# Substitutions in a minibinder against an Endozoicomonas DUF29 protein

The binder covers a surface where helices and loops meet on a DUF29 domain-containing protein from Endozoicomonas. Aromatic side chains and prolines there offer nonpolar contact, with charged groups around them. All structures and effects here come from computation, and real binding may differ.

Target: MKDLYETDYYRWVEQQKEYLTNRQFDQLDVDNLIGEIDDMGSELDTLESRLTTLLLHLLKYDYQVRILNPILPEPYNCRDWMATIDRTRIAIRKLLKKRPHLKSMLNISMNEAYPDGKLLAIKEMNRYVMKHQQLDEHSFPEICPWTFDQVMEEDWLPSSY

Starting binder: MFMLYLMQQVDKAKDNGDFDIDKIIEDHRKFFGLEGKSDDEVYDAILDYLDDFYDDLEELGSDDAATAKEARQMVKDAYKAR

Predicted structure:
Amino acid sequence: MKDLYETDYYRWVEQQKEYLTNRQFDQLDVDNLIGEIDDMGSELDTLESRLTTLLLHLLKYDYQVRILNPILPEPYNCRDWMATIDRTRIAIRKLLKKRPHLKSMLNISMNEAYPDGKLLAIKEMNRYVMKHQQLDEHSFPEICPWTFDQVMEEDWLPSSY
Amino acid sequence: MFMLYLMQQVDKAKDNGDFDIDKIIEDHRKFFGLEGKSDDEVYDAILDYLDDFYDDLEELGSDDAATAKEARQMVKDAYKAR
């Protein structure tokens, strides 16, 4: 006999909530509850990872367009980075639609993601530029220059900060 | 700077199908001071450069590693077609 967790997930959630509310702890589906708790942690890690990727590419785009393109014979149009930005925005929107409770964590997730995104942007851009053009911690703002709403705005790209 | 140049050439190929391997070889030779090297030697140097770039980006977990892999394949295909 299949249990309720596999056959009617929302009814299972209400049942477990009722057991907890009424302190019927011996009735709890402990194994599936532990799995659900693990999933909650994984979803926050996924949000932070996707924000890191998004911020990383926005920083690379901004530096390329603002600093590097003016000194190149021809500008690099950033096609692959813009595609990654678009795909990452879609992935974040899908995650937040599926897991609306993550919306209360957006500011924290942005603050956690930005230092990693900045570090990666520096390291990756330093593979593209000459030794006398090397970036360091001063090449990007110490604090994220954008809000979550800005970075998630469809078709928005930074022009300056 | 040479990787940015290669990324520009890949983008141009995607827009209009034009990937000038002879120009890429000559530009790499000039940029890295390889005037005494044959086309085969410069070609090998381009592939080594892209392999180093790929390895660094893979170690970082960067999705830009796929860009380096694409550029490498385009250089290989264009050189074999000479």

Each step makes its substitutions in the binder and is compared with the best design so far.

## M3Y/M7V

In helix 1, M3 rests against target Y128, and M7 against target Y76 and W81. What follows from tyrosine and valine here?

Prediction: The variant is predicted to bind more weakly and has no reliable placement. Short, branched valine may fit the aromatic patch poorly, though tyrosine could also be responsible.

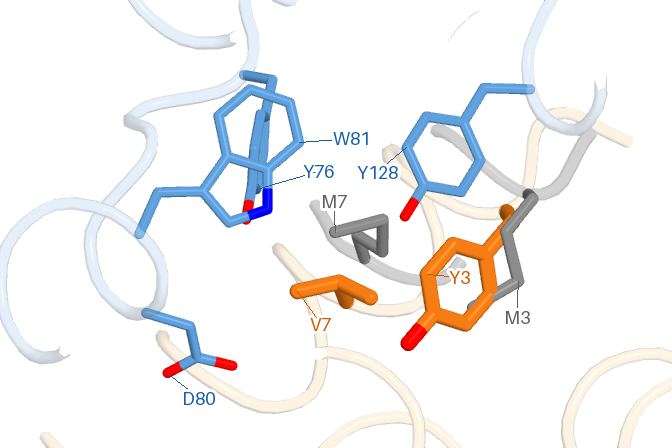
M3Y/M7V near target Y76, W81 and Y128, with old side chains gray, new ones orange and target residues blue. These views use one predicted model apiece and draw its polar contacts as dashes; the text goes by what most predictions agree on, which may be fewer bonds.

## L57Y/D63E

L57 in helix 3 grazes target E124, while D63 in helix 4 hydrogen-bonds to target H57 and T84. Is there room for larger residues?

Prediction: Weaker binding is expected. The pose becomes uncertain, so crowding is only a guess.

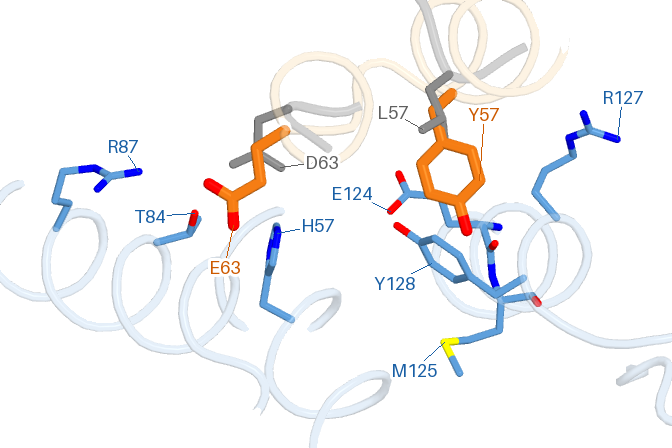
L57Y/D63E overlaid on the earlier pose, near target H57, T84 and E124.

## Y49V/D56N

In helix 3, Y49 has no lasting target contact and D56 forms a salt bridge with target R127. How do valine and neutral asparagine fare?

Prediction: This pair is predicted to bind more weakly, without a dependable pose. Losing the charge may contribute, as may losing tyrosine's bulk within the binder.

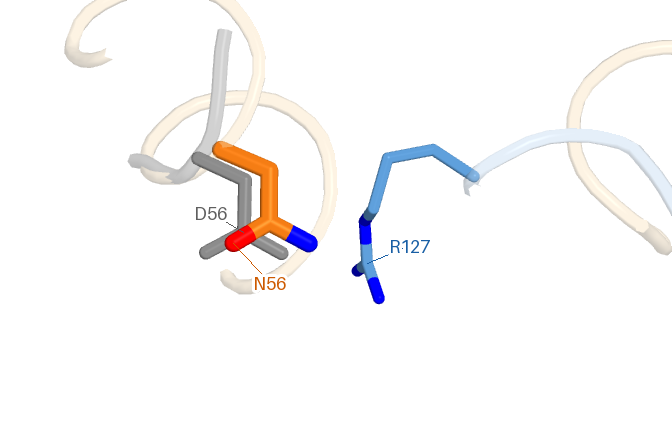
D56N overlaid on the earlier pose, beside target R127.

## M7G/L60A

M7 meets target Y76 and W81, and L60 in helix 3 touches target K123. What happens when both shrink?

Prediction: Binding is predicted to be far weaker, and no trustworthy complex emerges. Both substitutions remove nonpolar surface, and glycine may loosen helix 1.

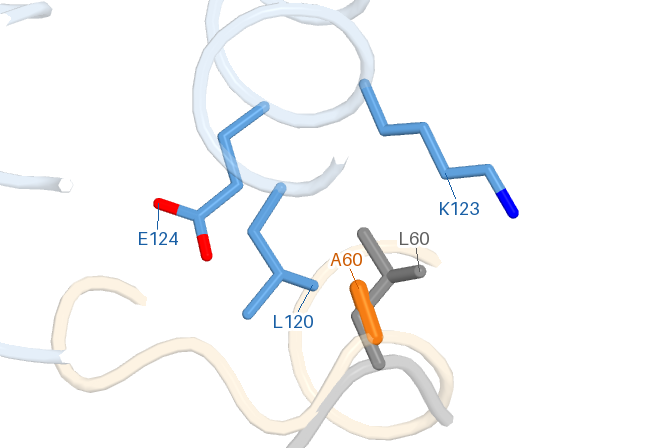
L60A overlaid on the earlier pose, near target L120, K123 and E124.

## M7F/D56Y

Can aromatic rings replace M7, against target Y76 and W81, and D56, paired with target R127?

Prediction: The variant is predicted to bind about as tightly and is not kept. The pose shifts, bringing F7 against target Y128. Y56 lies along target R127 and hydrogen-bonds to Q134 and the N126 backbone, perhaps offsetting the lost salt bridge.

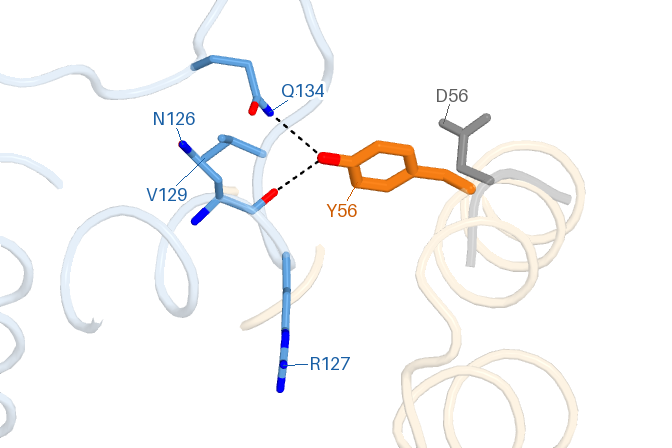
D56Y near target N126, R127 and Q134, with the old binder overlaid on the new pose.

## D11N/F53L

D11 in helix 1 touches target N77 and pairs with R79. F53 in helix 3 leans on target R127 and Y128. What do asparagine and leucine change?

Prediction: The design is predicted to bind more tightly and becomes the best so far. N11 hydrogen-bonds to target N77 and still touches R79, while L53 keeps phenylalanine's partners. Binder Q9 gains a hydrogen bond to target E74, and binder L57 reaches target Y128. Closer seating may explain the gain, but neither substitution is isolated.

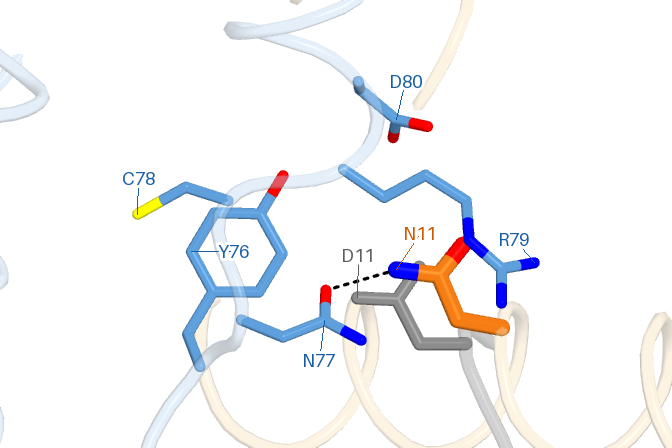
D11N beside target N77 and R79.

## M7L/Q8L

M7 touches target Y76. Its neighbor Q8 lies along target E74, Y76 and N77, hydrogen-bonding to the N77 backbone. Do leucines suit these positions?

Prediction: Modelled binding is weaker. L7 retains target Y76, but L8 touches only E74, and binder Q9 loses its hydrogen bond. The loop probably favors a polar partner at position 8.

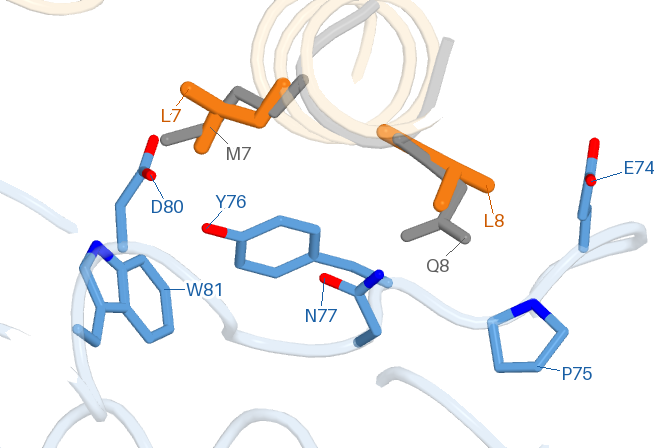
M7L/Q8L near target E74, Y76 and N77.

## L53G/D56S

L53 contacts target R127 and Y128, and D56 pairs with R127. How do smaller residues compare?

Prediction: They are predicted to bind more weakly. G53 loses steady contact, and S56 keeps a hydrogen bond to target R127 without the charge. Reduced packing and helix stability are plausible causes.

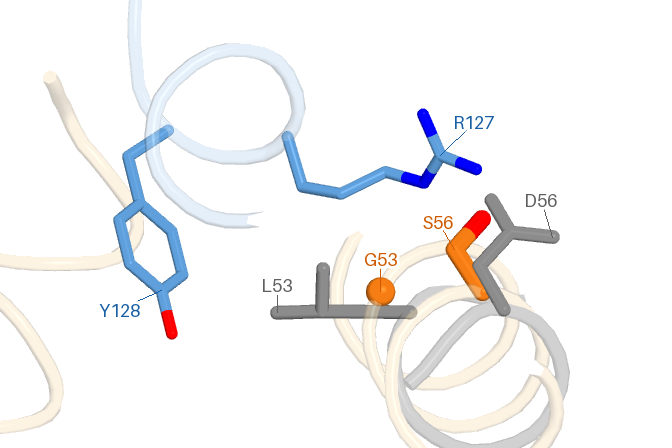
L53G/D56S beside target R127 and Y128.

## L57M/D64E

L57 touches target Y128. D64 in helix 4 pairs with target K60 and hydrogen-bonds to W81 and Y128, close to the like-charged E124. What is the effect of longer side chains?

Prediction: Far weaker binding is predicted, with no settled pose. Glutamate may overshoot aspartate's partners, though methionine's share is unknown.

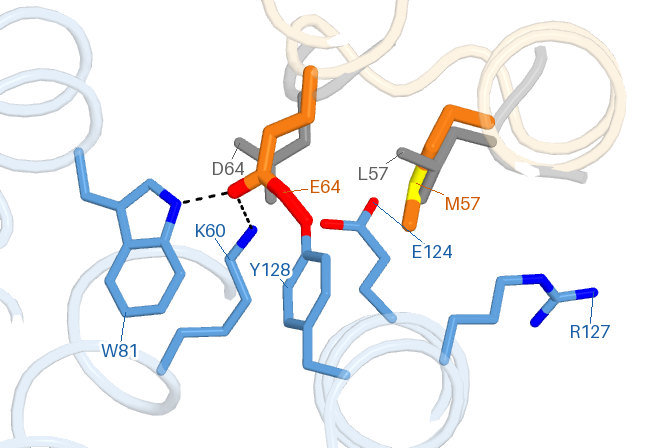
L57M/D64E near target K60, W81, E124 and Y128.

## K12Q/D64E

K12 in helix 1 forms a salt bridge with target E74, and D64 links target K60, W81 and Y128. What if glutamine accompanies the glutamate?

Prediction: The variant is again predicted to bind far more weakly, and its placement is unreliable. D64E is common to both losses, suggesting that length matters here, although it is never tried alone.

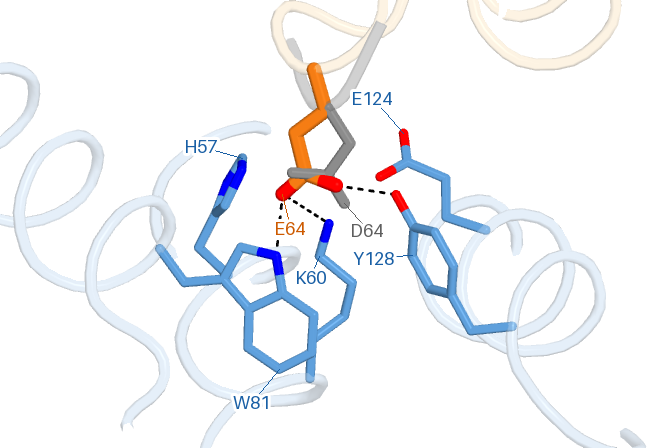
D64E among target K60, W81 and Y128.

## L4I/D63E

L4 in helix 1 sits against target Q64, W81 and Y128, while D63 hydrogen-bonds to target H57 and T84. Are close chemical relatives interchangeable?

Prediction: This pair is predicted to bind more weakly. I4 trades target Q64 for Y76. E63 keeps target T84 and swaps H57 for a salt bridge with R87. The contacts give no clear explanation.

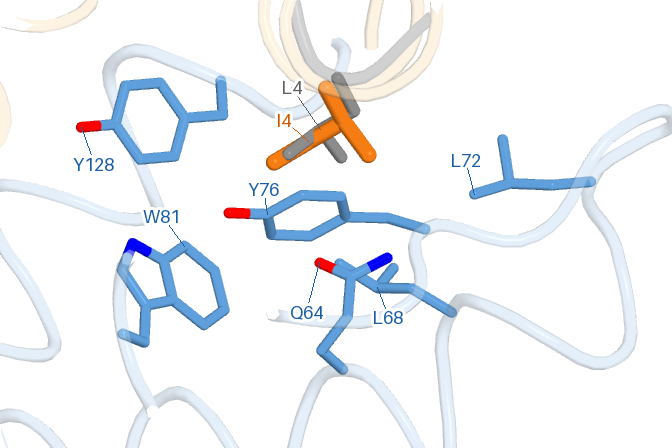
L4I near target Q64, Y76, W81 and Y128.

## D27V/A45E

Neither D27 in helix 2 nor A45 in helix 3 steadily touches the target. What do valine and glutamate do there?

Prediction: The design is predicted to bind far more tightly and becomes the best so far. V27 only brushes target P73, and E45 makes no steady contact. Binder M1 gains target L68 and Q133, and binder Y5 gains P73. These modest changes leave the size of the gain unexplained, so the effect may be indirect.

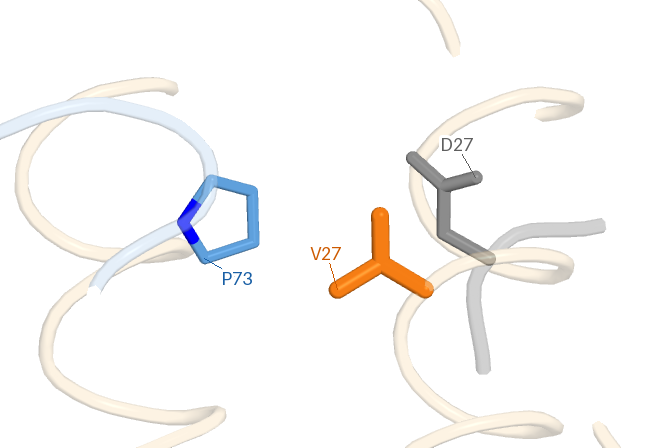
D27V near target P73.

## M7E/F31Y

M7 now touches target Y76 and Y128, and F31 in helix 2 touches target P73. How are more polar residues received?

Prediction: Expected binding is far weaker, with no credible pose. Burying a charge among aromatic rings is probably costly, and tyrosine's hydroxyl may add to that.

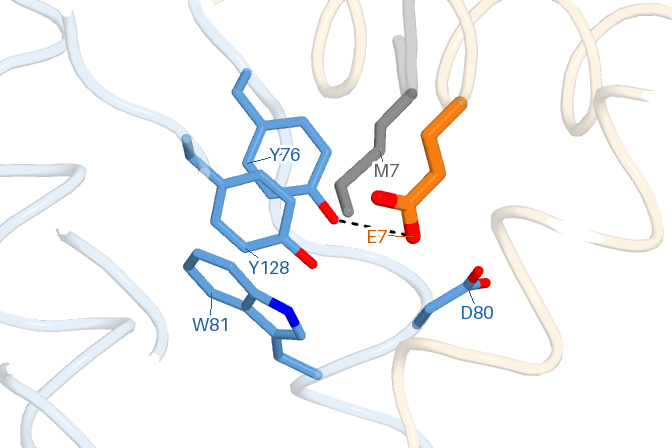
M7E near target Y76, D80, W81 and Y128.

## F2M/D63Y

F2 in helix 1 skims target Y128, and D63 hydrogen-bonds to target H57 and T84. What comes of methionine and tyrosine?

Prediction: Predicted binding is about the same, and the variant is not kept. M2 remains peripheral, while Y63 lies against target T53 and T84. That packing may compensate for lost hydrogen bonds, including binder N11's to target N77.

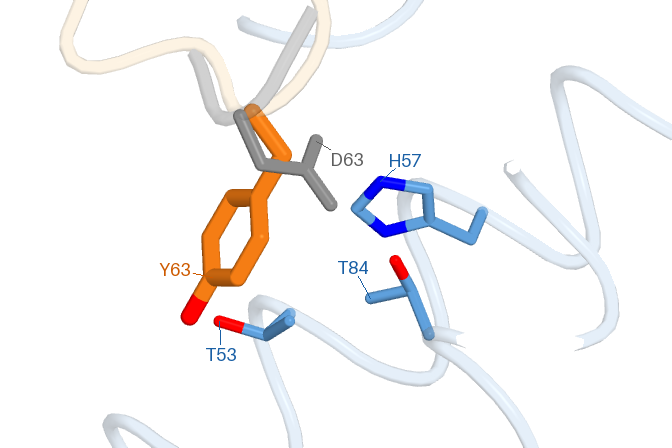
D63Y near target T53, H57 and T84.

## Y5F/Y49I

Y5 in helix 1 contacts target P73 and E74, while Y49 grazes target R127. Does replacing both tyrosines matter?

Prediction: The variant is predicted to bind more weakly. F5 retains only target E74, I49 has no steady contact, and binder M7 loses target Y128. Reduced packing may outweigh a new salt bridge between binder K23 and target E74.

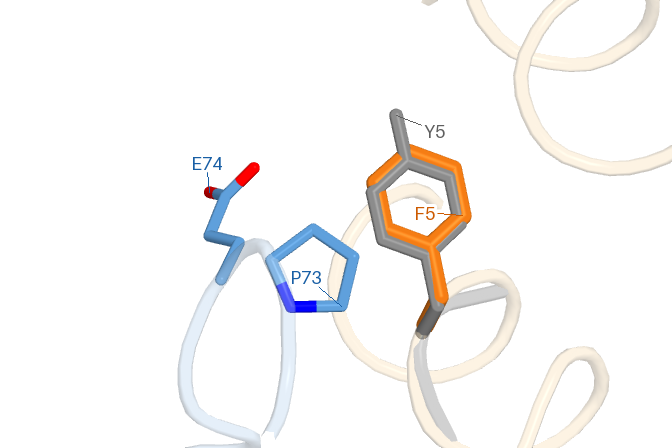
Y5F beside target P73 and E74.

## M3R/Q9F

M3 rests on target Y128, and Q9 hydrogen-bonds to target E74. How do arginine and phenylalanine compare?

Prediction: Binding is predicted to be far weaker. R3 keeps target Y128 and hydrogen-bonds to the R127 backbone, but F9 has no steady partner. Binder M1 loses target M130 and Q133, and binder L4 loses target Q64, suggesting that helix 1 sits less well.

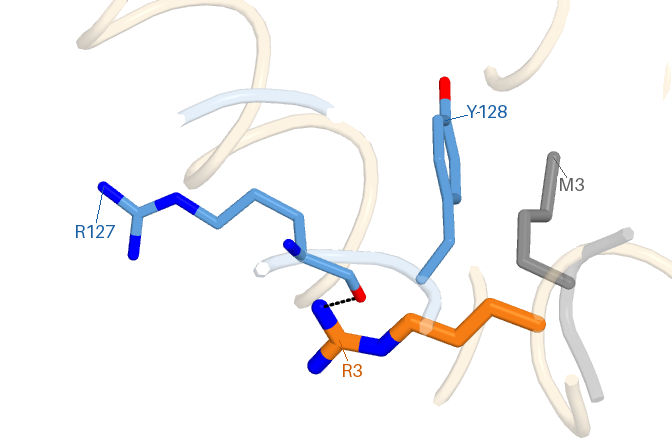
M3R beside target R127 and Y128.

## The resulting design

The best design overall carries D11N/D27V/A45E/F53L. It has a confidently modelled interface and is predicted to bind far more tightly than the start.

Final binder: MFMLYLMQQVNKAKDNGDFDIDKIIEVHRKFFGLEGKSDDEVYDEILDYLDDLYDDLEELGSDDAATAKEARQMVKDAYKAR

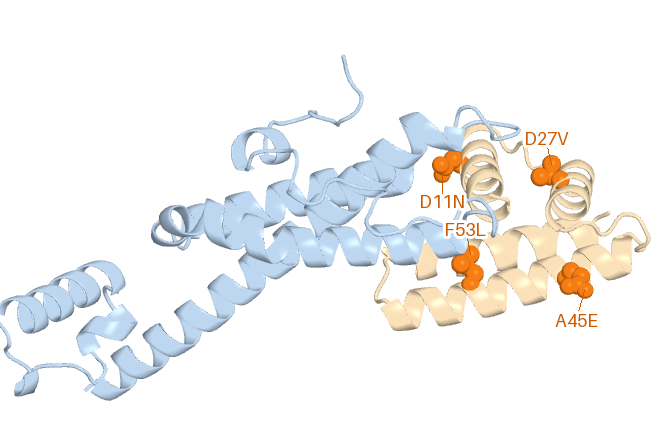
The final complex, with the target pale blue, the binder pale orange and substituted side chains as orange spheres.

## What this target wants

The predictions favor nonpolar side chains around target Y128, supplied by binder M3, L4, M7, L53 and L57, with M1 covering the neighboring loops. Along the target loop from P73 to R79, they favor binder Y5 and F31 against the proline, amides at 8, 9 and 11 for hydrogen bonding, and K12 and D15 for salt bridges.

A short acid at binder position 64 suits target K60, W81 and Y128. Aspartate also serves at binder positions 56 and 63, although variants with tyrosine at either hold level. Valine at 27 with glutamate at 45 is favored despite little direct contact.

The predictions disfavor glycine in the contacting helices, a small or charged residue at binder position 7, and glutamate at 63 or 64. Because every substitution comes in a pair, these single-position preferences remain inferences.